The target, bacterial ribosomal RNA large subunit methyltransferase H: MKISIIGVGKTKFDYLNSGIERFVKMIKPMAKIEFIILKEQSSKSNCVELESNMILKSIPKDFRSILLDVKGSRVSSHQFANIISKEKDNGKNICFITGGHLGVSENLKRNVDLKISISDMTFTHQMVRLLLIEQIYRGFSIINNLNYHK

The starting design, a 71-residue minibinder: SEARRRALARYRAASAFYERHGPGSEDEEFRLHSGQLVELRKRAAERGDDPTNAVYLDVFQRAVERWLESQ

The site was a largely helical surface with a hydrophobic stretch formed by target Phe13, Tyr15, Phe23, Phe123, Met127 and Leu130, bordered by charged Lys12, Arg22, Glu134 and Arg138. The binder met it with helices 2 and 3. All structures and outcomes described here were computed, and none was measured. Each round mutated the incumbent, meaning the best binder so far, and was judged against it.

## Round 1: Asp49Asn and Tyr56Phe

Asp49Asn with Tyr56Phe gave a predicted loss. Binder Asp49, in a loop, had formed a salt bridge with target Arg138, which neutral asparagine could not keep. On helix 3, Phe56 still lay against target Leu130 and Glu134 and added Phe23, but lacked the hydroxyl that had hydrogen-bonded to Glu134. Either missing polar contact could have contributed.

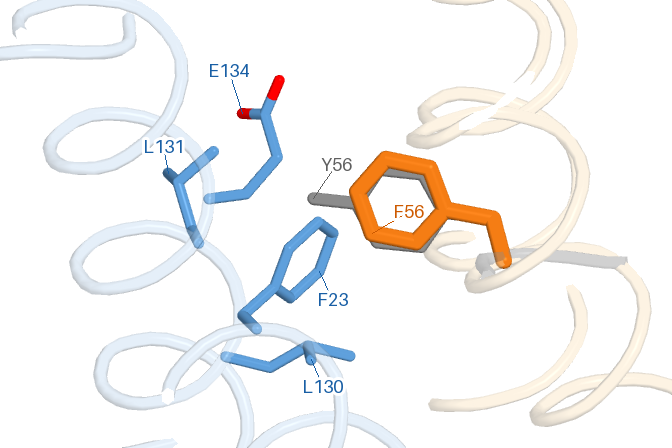
Tyr56Phe, with the old side chain gray, the new one orange, and target Phe23, Leu130, Leu131 and Glu134 blue. Each close-up shows one of several predicted models, with close polar atoms joined by dashes; the text goes by what most predictions agree on, which may be fewer bonds.

## Round 2: His33Ser and Thr52Phe

Predicted binding was greatly reduced by His33Ser with Thr52Phe, and the binder could not be placed reliably. His33, on helix 2, had contacted target Phe13, Gln126 and Met127 and hydrogen-bonded to Thr124. Binder Thr52 had rested against target Phe23 and Glu134. Serine may have left a gap, or phenylalanine may have crowded the start of helix 3.

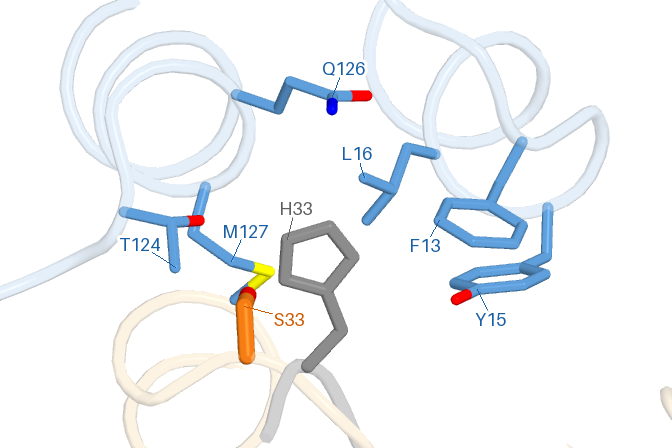
His33Ser overlaid on the incumbent's pose, near target Phe13, Thr124, Gln126 and Met127.

## Round 3: Phe30Met and Glu39Arg

The variant carrying Phe30Met and Glu39Arg ranked far lower, with no dependable binding mode. Binder Phe30 had met the rings of target Phe13 and Tyr15, while binder Glu39 lay against target Met121. Losing aromatic packing and reversing a charge on helix 2 were both plausible causes.

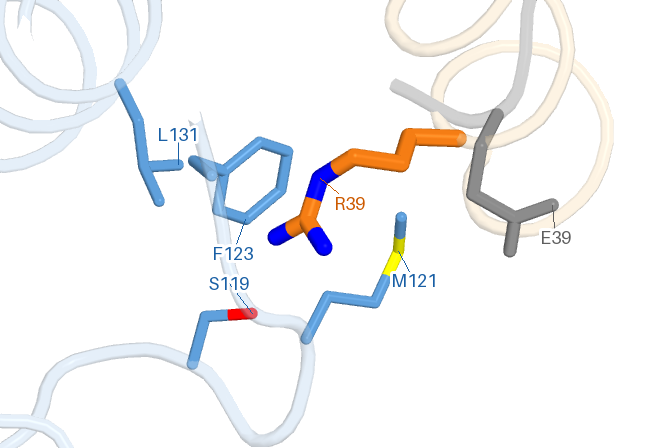
Glu39Arg superimposed on the incumbent's pose, with target Ser119, Met121, Phe123 and Leu131.

## Round 4: Leu32Tyr and Arg43Trp

Leu32Tyr and Arg43Trp together brought a large predicted loss and left the complex uncertain. On helix 2, Leu32 had covered target Thr124, and binder Arg43 had only grazed target Ser119 and Met121. These target loop residues may have offered too little room for bulky rings.

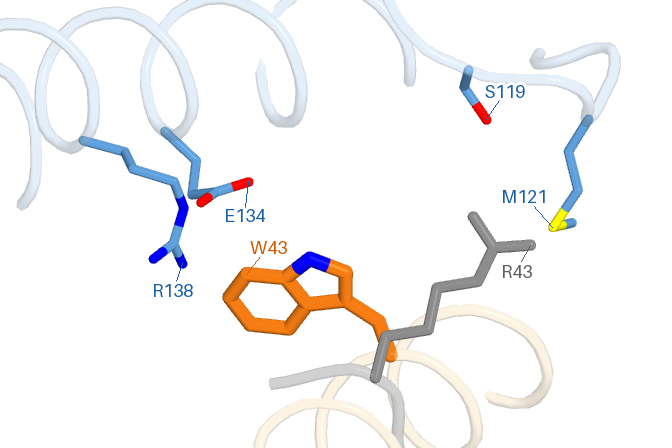
Arg43Trp laid onto the incumbent's pose, beside target Ser119, Met121, Glu134 and Arg138.

## Round 5: His33Tyr

His33Tyr left predicted binding essentially unchanged and was not kept. Tyrosine packed against target Phe13 and Tyr15, giving up histidine's contacts with Thr124, Gln126 and Met127, while binder Gln36 gained a hydrogen bond to target Tyr15. The new contacts apparently offset the old, so this position's hydrogen bond to target Thr124 seemed dispensable.

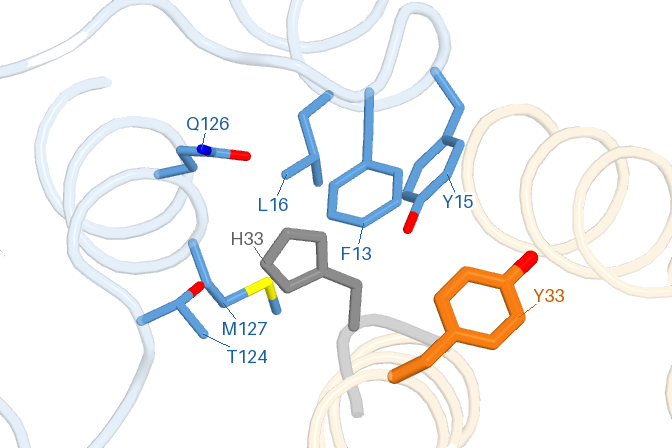
His33Tyr among target Phe13, Tyr15, Thr124 and Met127.

## Round 6: His33Val

With His33Val, predicted affinity decreased sharply, and no credible pose emerged. Short, branched valine probably could not span target Phe13, Thr124 and Met127 as histidine had. Since tyrosine was tolerated, a flat aromatic ring looked like the useful feature.

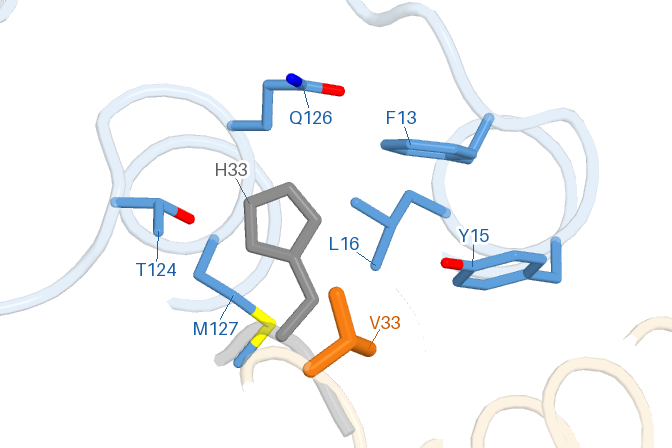
His33Val with target Phe13, Tyr15, Thr124 and Met127.

## Round 7: Arg43Gln and Val59Lys

Arg43Gln plus Val59Lys was predicted to impair binding severely, leaving the binder's position unresolved. Binder Arg43 had made little contact, whereas Val59 on helix 3 had leaned on target Tyr15. Placing a charge in that nonpolar contact was a plausible cause, though neither mutation was tested alone.

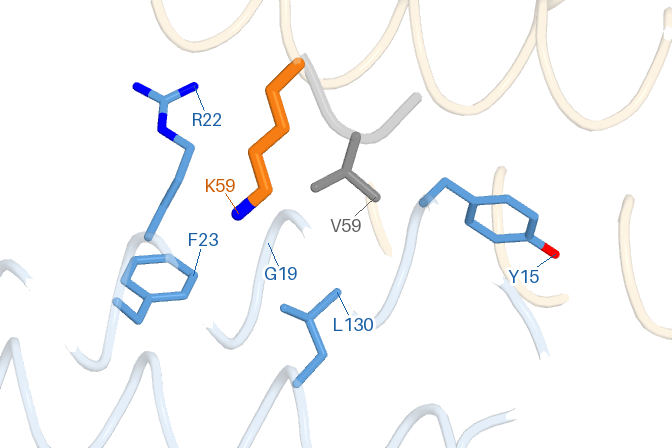
Val59Lys overlaid on the incumbent's pose, near target Tyr15, Arg22, Phe23 and Leu130.

## Round 8: Ala54Phe

Ala54Phe ranked far lower and yielded no trustworthy complex. This helix 3 alanine had scarcely reached target Arg22, so lost contacts did not explain the result. A large ring may have disturbed the binder's fold or its approach to the target.

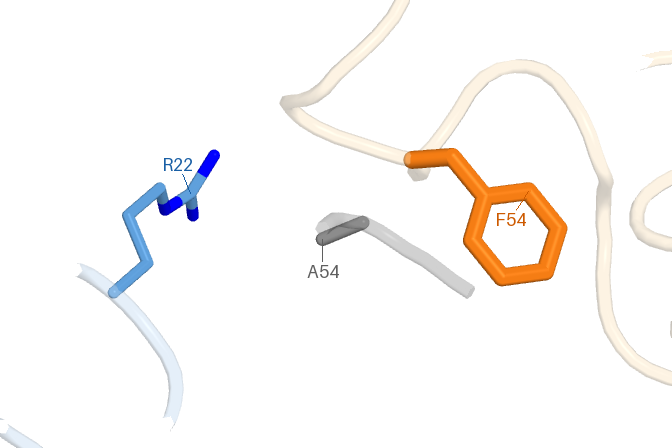
Ala54Phe laid onto the incumbent's pose, beside target Arg22.

## Round 9: Leu37Met and Ala54Leu

Combining Leu37Met with Ala54Leu caused a large predicted loss, again without a reliable pose. Leu37, on helix 2, had bridged target Tyr15 and Met127, where flexible methionine might fit less well. The result also matched a dislike of bulk at binder position 54.

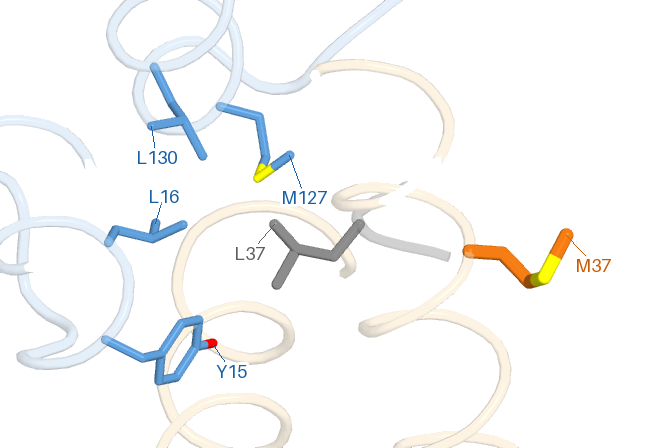
Leu37Met superimposed on the incumbent's pose, with target Tyr15, Leu16, Met127 and Leu130.

## Round 10: Glu29Asp and Asp49Asn

After Glu29Asp and Asp49Asn, predicted binding was about the same, and the incumbent stayed. The shorter binder Asp29 lost the salt bridge to target Lys12 and the hydrogen bond to Gln126, and only brushed Phe13. Binder Asn49 again lost target Arg138. Neither salt bridge seemed essential, which cast suspicion on Tyr56Phe in round 1 without proving it responsible.

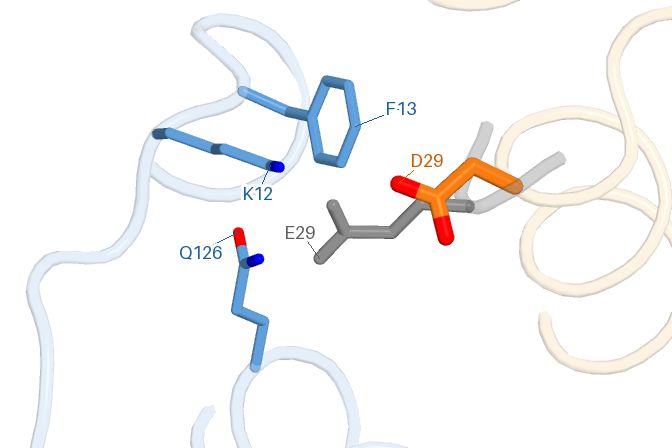
Glu29Asp near target Lys12, Phe13 and Gln126.

## Round 11: Gln36Leu and Val59Ala

Predicted affinity decreased steeply for Gln36Leu with Val59Ala, and the docking became uncertain. Binder Gln36 had hydrogen-bonded to the backbone of target Thr122 while lying against Phe123 and Met127. Leucine's side chain could not make that bond, and alanine offered target Tyr15 less surface than valine. Either could have mattered.

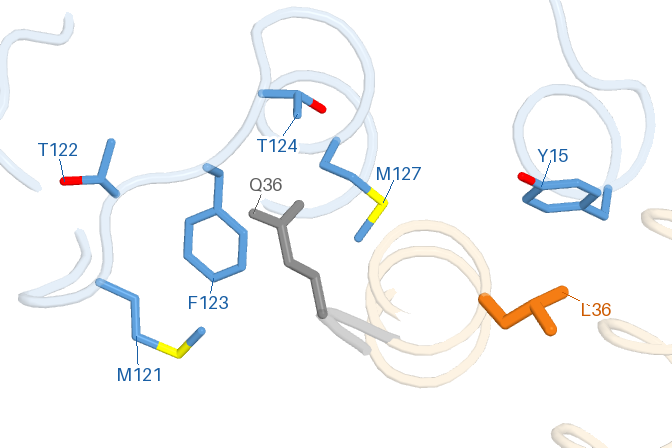
Gln36Leu overlaid on the incumbent's pose, near target Thr122, Phe123, Thr124 and Met127.

## Round 12: Arg43Trp and Arg62Asn

The pairing of Arg43Trp and Arg62Asn ranked far lower, with no convincing placement. Arg62, on helix 3, had stretched along target Tyr15 and hydrogen-bonded to Ser18, probably beyond asparagine's reach. Tryptophan at binder position 43 had also featured in round 4's loss, but was never isolated.

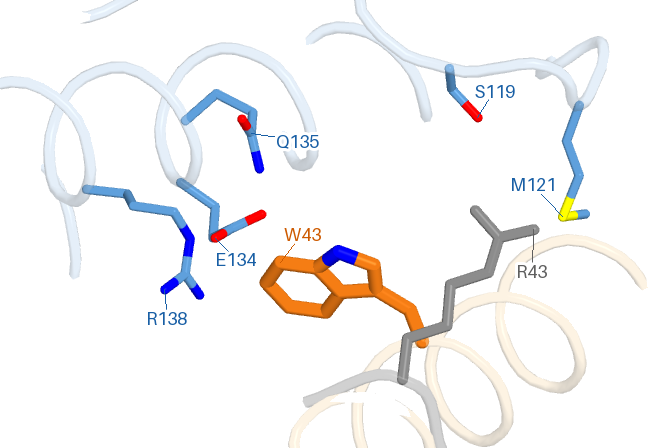
Arg43Trp laid onto the incumbent's pose, with target Ser119, Met121, Glu134, Gln135 and Arg138.

## Round 13: Leu40Tyr and Arg47His

Leu40Tyr with Arg47His reduced predicted binding and shifted the pose. Binder Leu40 had nestled among target Phe123, Met127 and Leu131, but tyrosine merely skimmed Glu134. Binder His47 lost arginine's salt bridge to target Glu134 and hardly reached Arg138. Helix 2 thus lost both a hydrophobic and a charged contact, either of which could explain the decline.

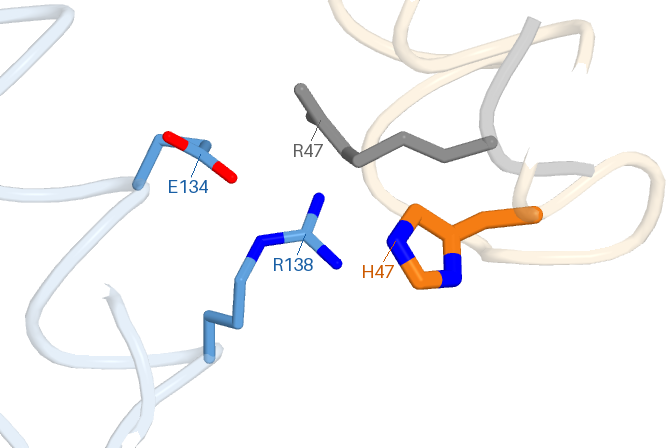
Arg47His beside target Glu134 and Arg138.

## Round 14: Ala63Leu

Ala63Leu produced a large predicted gain and became the incumbent. Like alanine, this helix 3 leucine contacted target Tyr15, but with more nonpolar surface to offer. Binder Glu29 and His33 both gained hydrogen bonds to that tyrosine, and His33 also packed against it. Enclosing it more fully apparently outweighed the lost contacts of binder Glu29 with target Lys12 and Gln126, and of binder Phe30 with target Phe13.

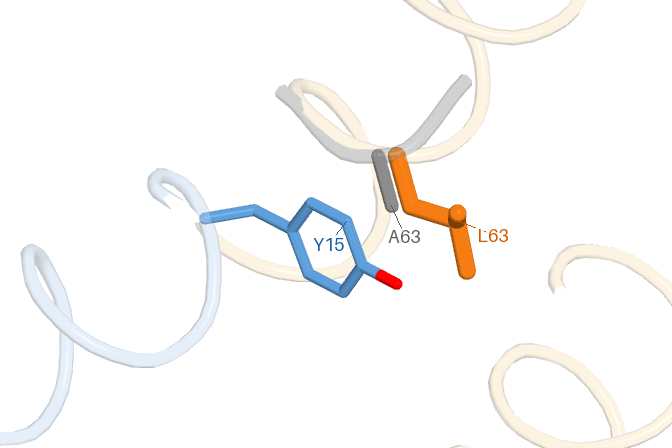
Ala63Leu beside target Tyr15.

## Round 15: His33Leu

His33Leu was predicted to impair binding greatly, and no pose could be trusted. Histidine had been hydrogen-bonding to target Tyr15 and Thr124 while touching Phe13 and Met127. Leucine's failure echoed valine's and suggested that hydrophobicity alone could not replace the ring.

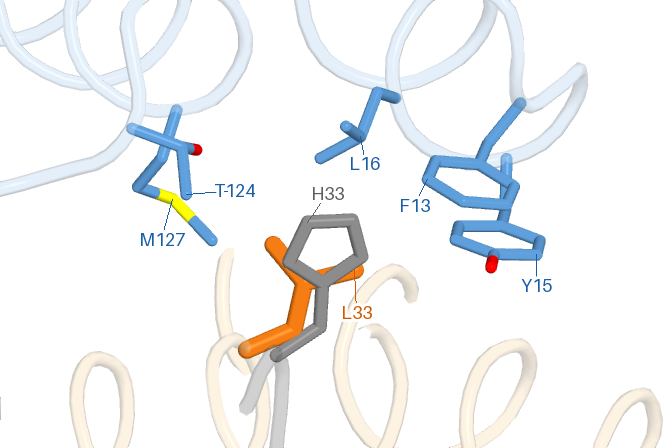
His33Leu among target Phe13, Tyr15, Thr124 and Met127.

## Round 16: Lys42Arg

Lys42Arg ranked about level with the incumbent and was not adopted. Neither side chain at this helix 2 position touched the target steadily, and the charge was conserved. Elsewhere, binder Arg62 gained a hydrogen bond to target Ser18, while binder Leu40 lost contact with target Met127.

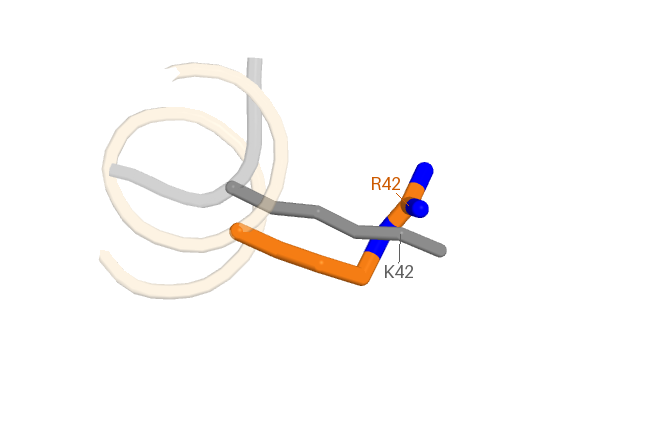
Lys42Arg, with no target residue close enough to draw.

## Round 17: Arg10Asn and Pro23Lys

Predicted binding improved with Arg10Asn and Pro23Lys, and both were carried forward. Neither position, in helix 1 and a loop respectively, held a steady target contact before or after. Even so, hydrogen bonds appeared from binder Gln36 to target Thr124, and from binder Asp58 and Arg62 to target Ser18. The effect was presumably indirect, perhaps through helix positioning, and could not be assigned to either mutation.

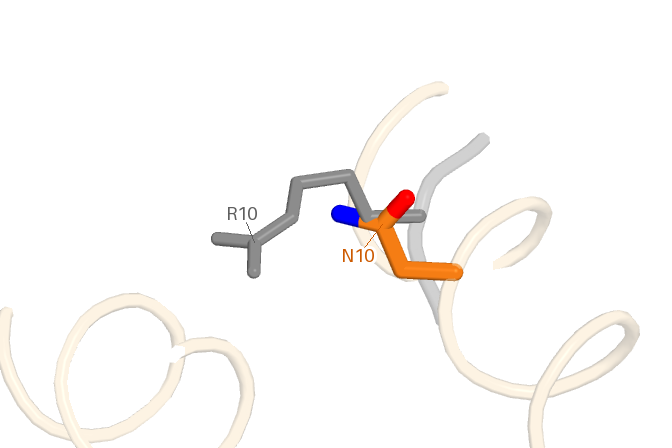
Arg10Asn, with no target residue near enough to show.

## Round 18: Lys42Arg and Thr52Ala

Lys42Arg with Thr52Ala increased predicted affinity, and both were kept. Binder Arg42 still made no steady target contact. Ala52 retained threonine's contact with target Phe23 but dropped Glu134 and Tyr148, while neighboring binder Pro51 gained packing against target Tyr137. The smaller residue may have let helix 3 settle closer. Lys42Arg alone had been neutral, pointing to Thr52Ala, although that test used an earlier incumbent.

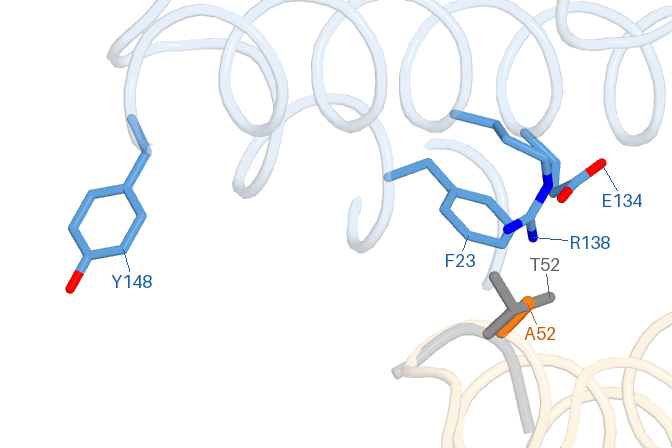
Thr52Ala with target Phe23, Glu134, Arg138 and Tyr148.

## The resulting design

The best design overall: SEARRRALANYRAASAFYERHGKGSEDEEFRLHSGQLVELRRRAAERGDDPANAVYLDVFQRLVERWLESQ

It carried Arg10Asn, Pro23Lys, Lys42Arg, Thr52Ala and Ala63Leu, ranked far higher than the start, and had a confidently predicted interface.

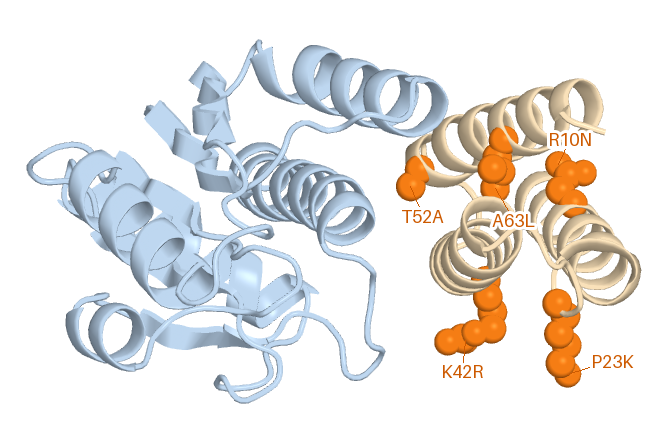
The whole final complex, with the target pale blue, the binder pale orange and side chains that differ from the start as orange spheres.

## What this target wants

Above all, the predictions favored surrounding target Tyr15. Binder Val59, Arg62, Leu63 and Arg66 packed against it, while Glu29 and His33 supplied hydrogen bonds. Leucine at position 63 was the clearest single gain, and position 33 appeared to need a ring, with tyrosine matching histidine in the starting design.

The rest of the modelled interface was less directly tested. Aliphatic binder Leu37 and Leu40 covered the patch around target Met127, and polar binder Gln36 bonded to the target's loop backbone. Binder Ala52, Val55 and Tyr56 covered target Phe23, with a small residue apparently preferred at 52. At the charged edge, binder Arg47 paired with target Glu134, and binder Asp50 with target Arg138.

The predictions argued against valine or leucine at binder position 33 and bulk at 54. Paired mutations gave weaker warnings against large rings at 32, 40, 43 and 52, lysine or alanine at 59, and removing the hydrogen-bonding groups of Gln36 or Tyr56.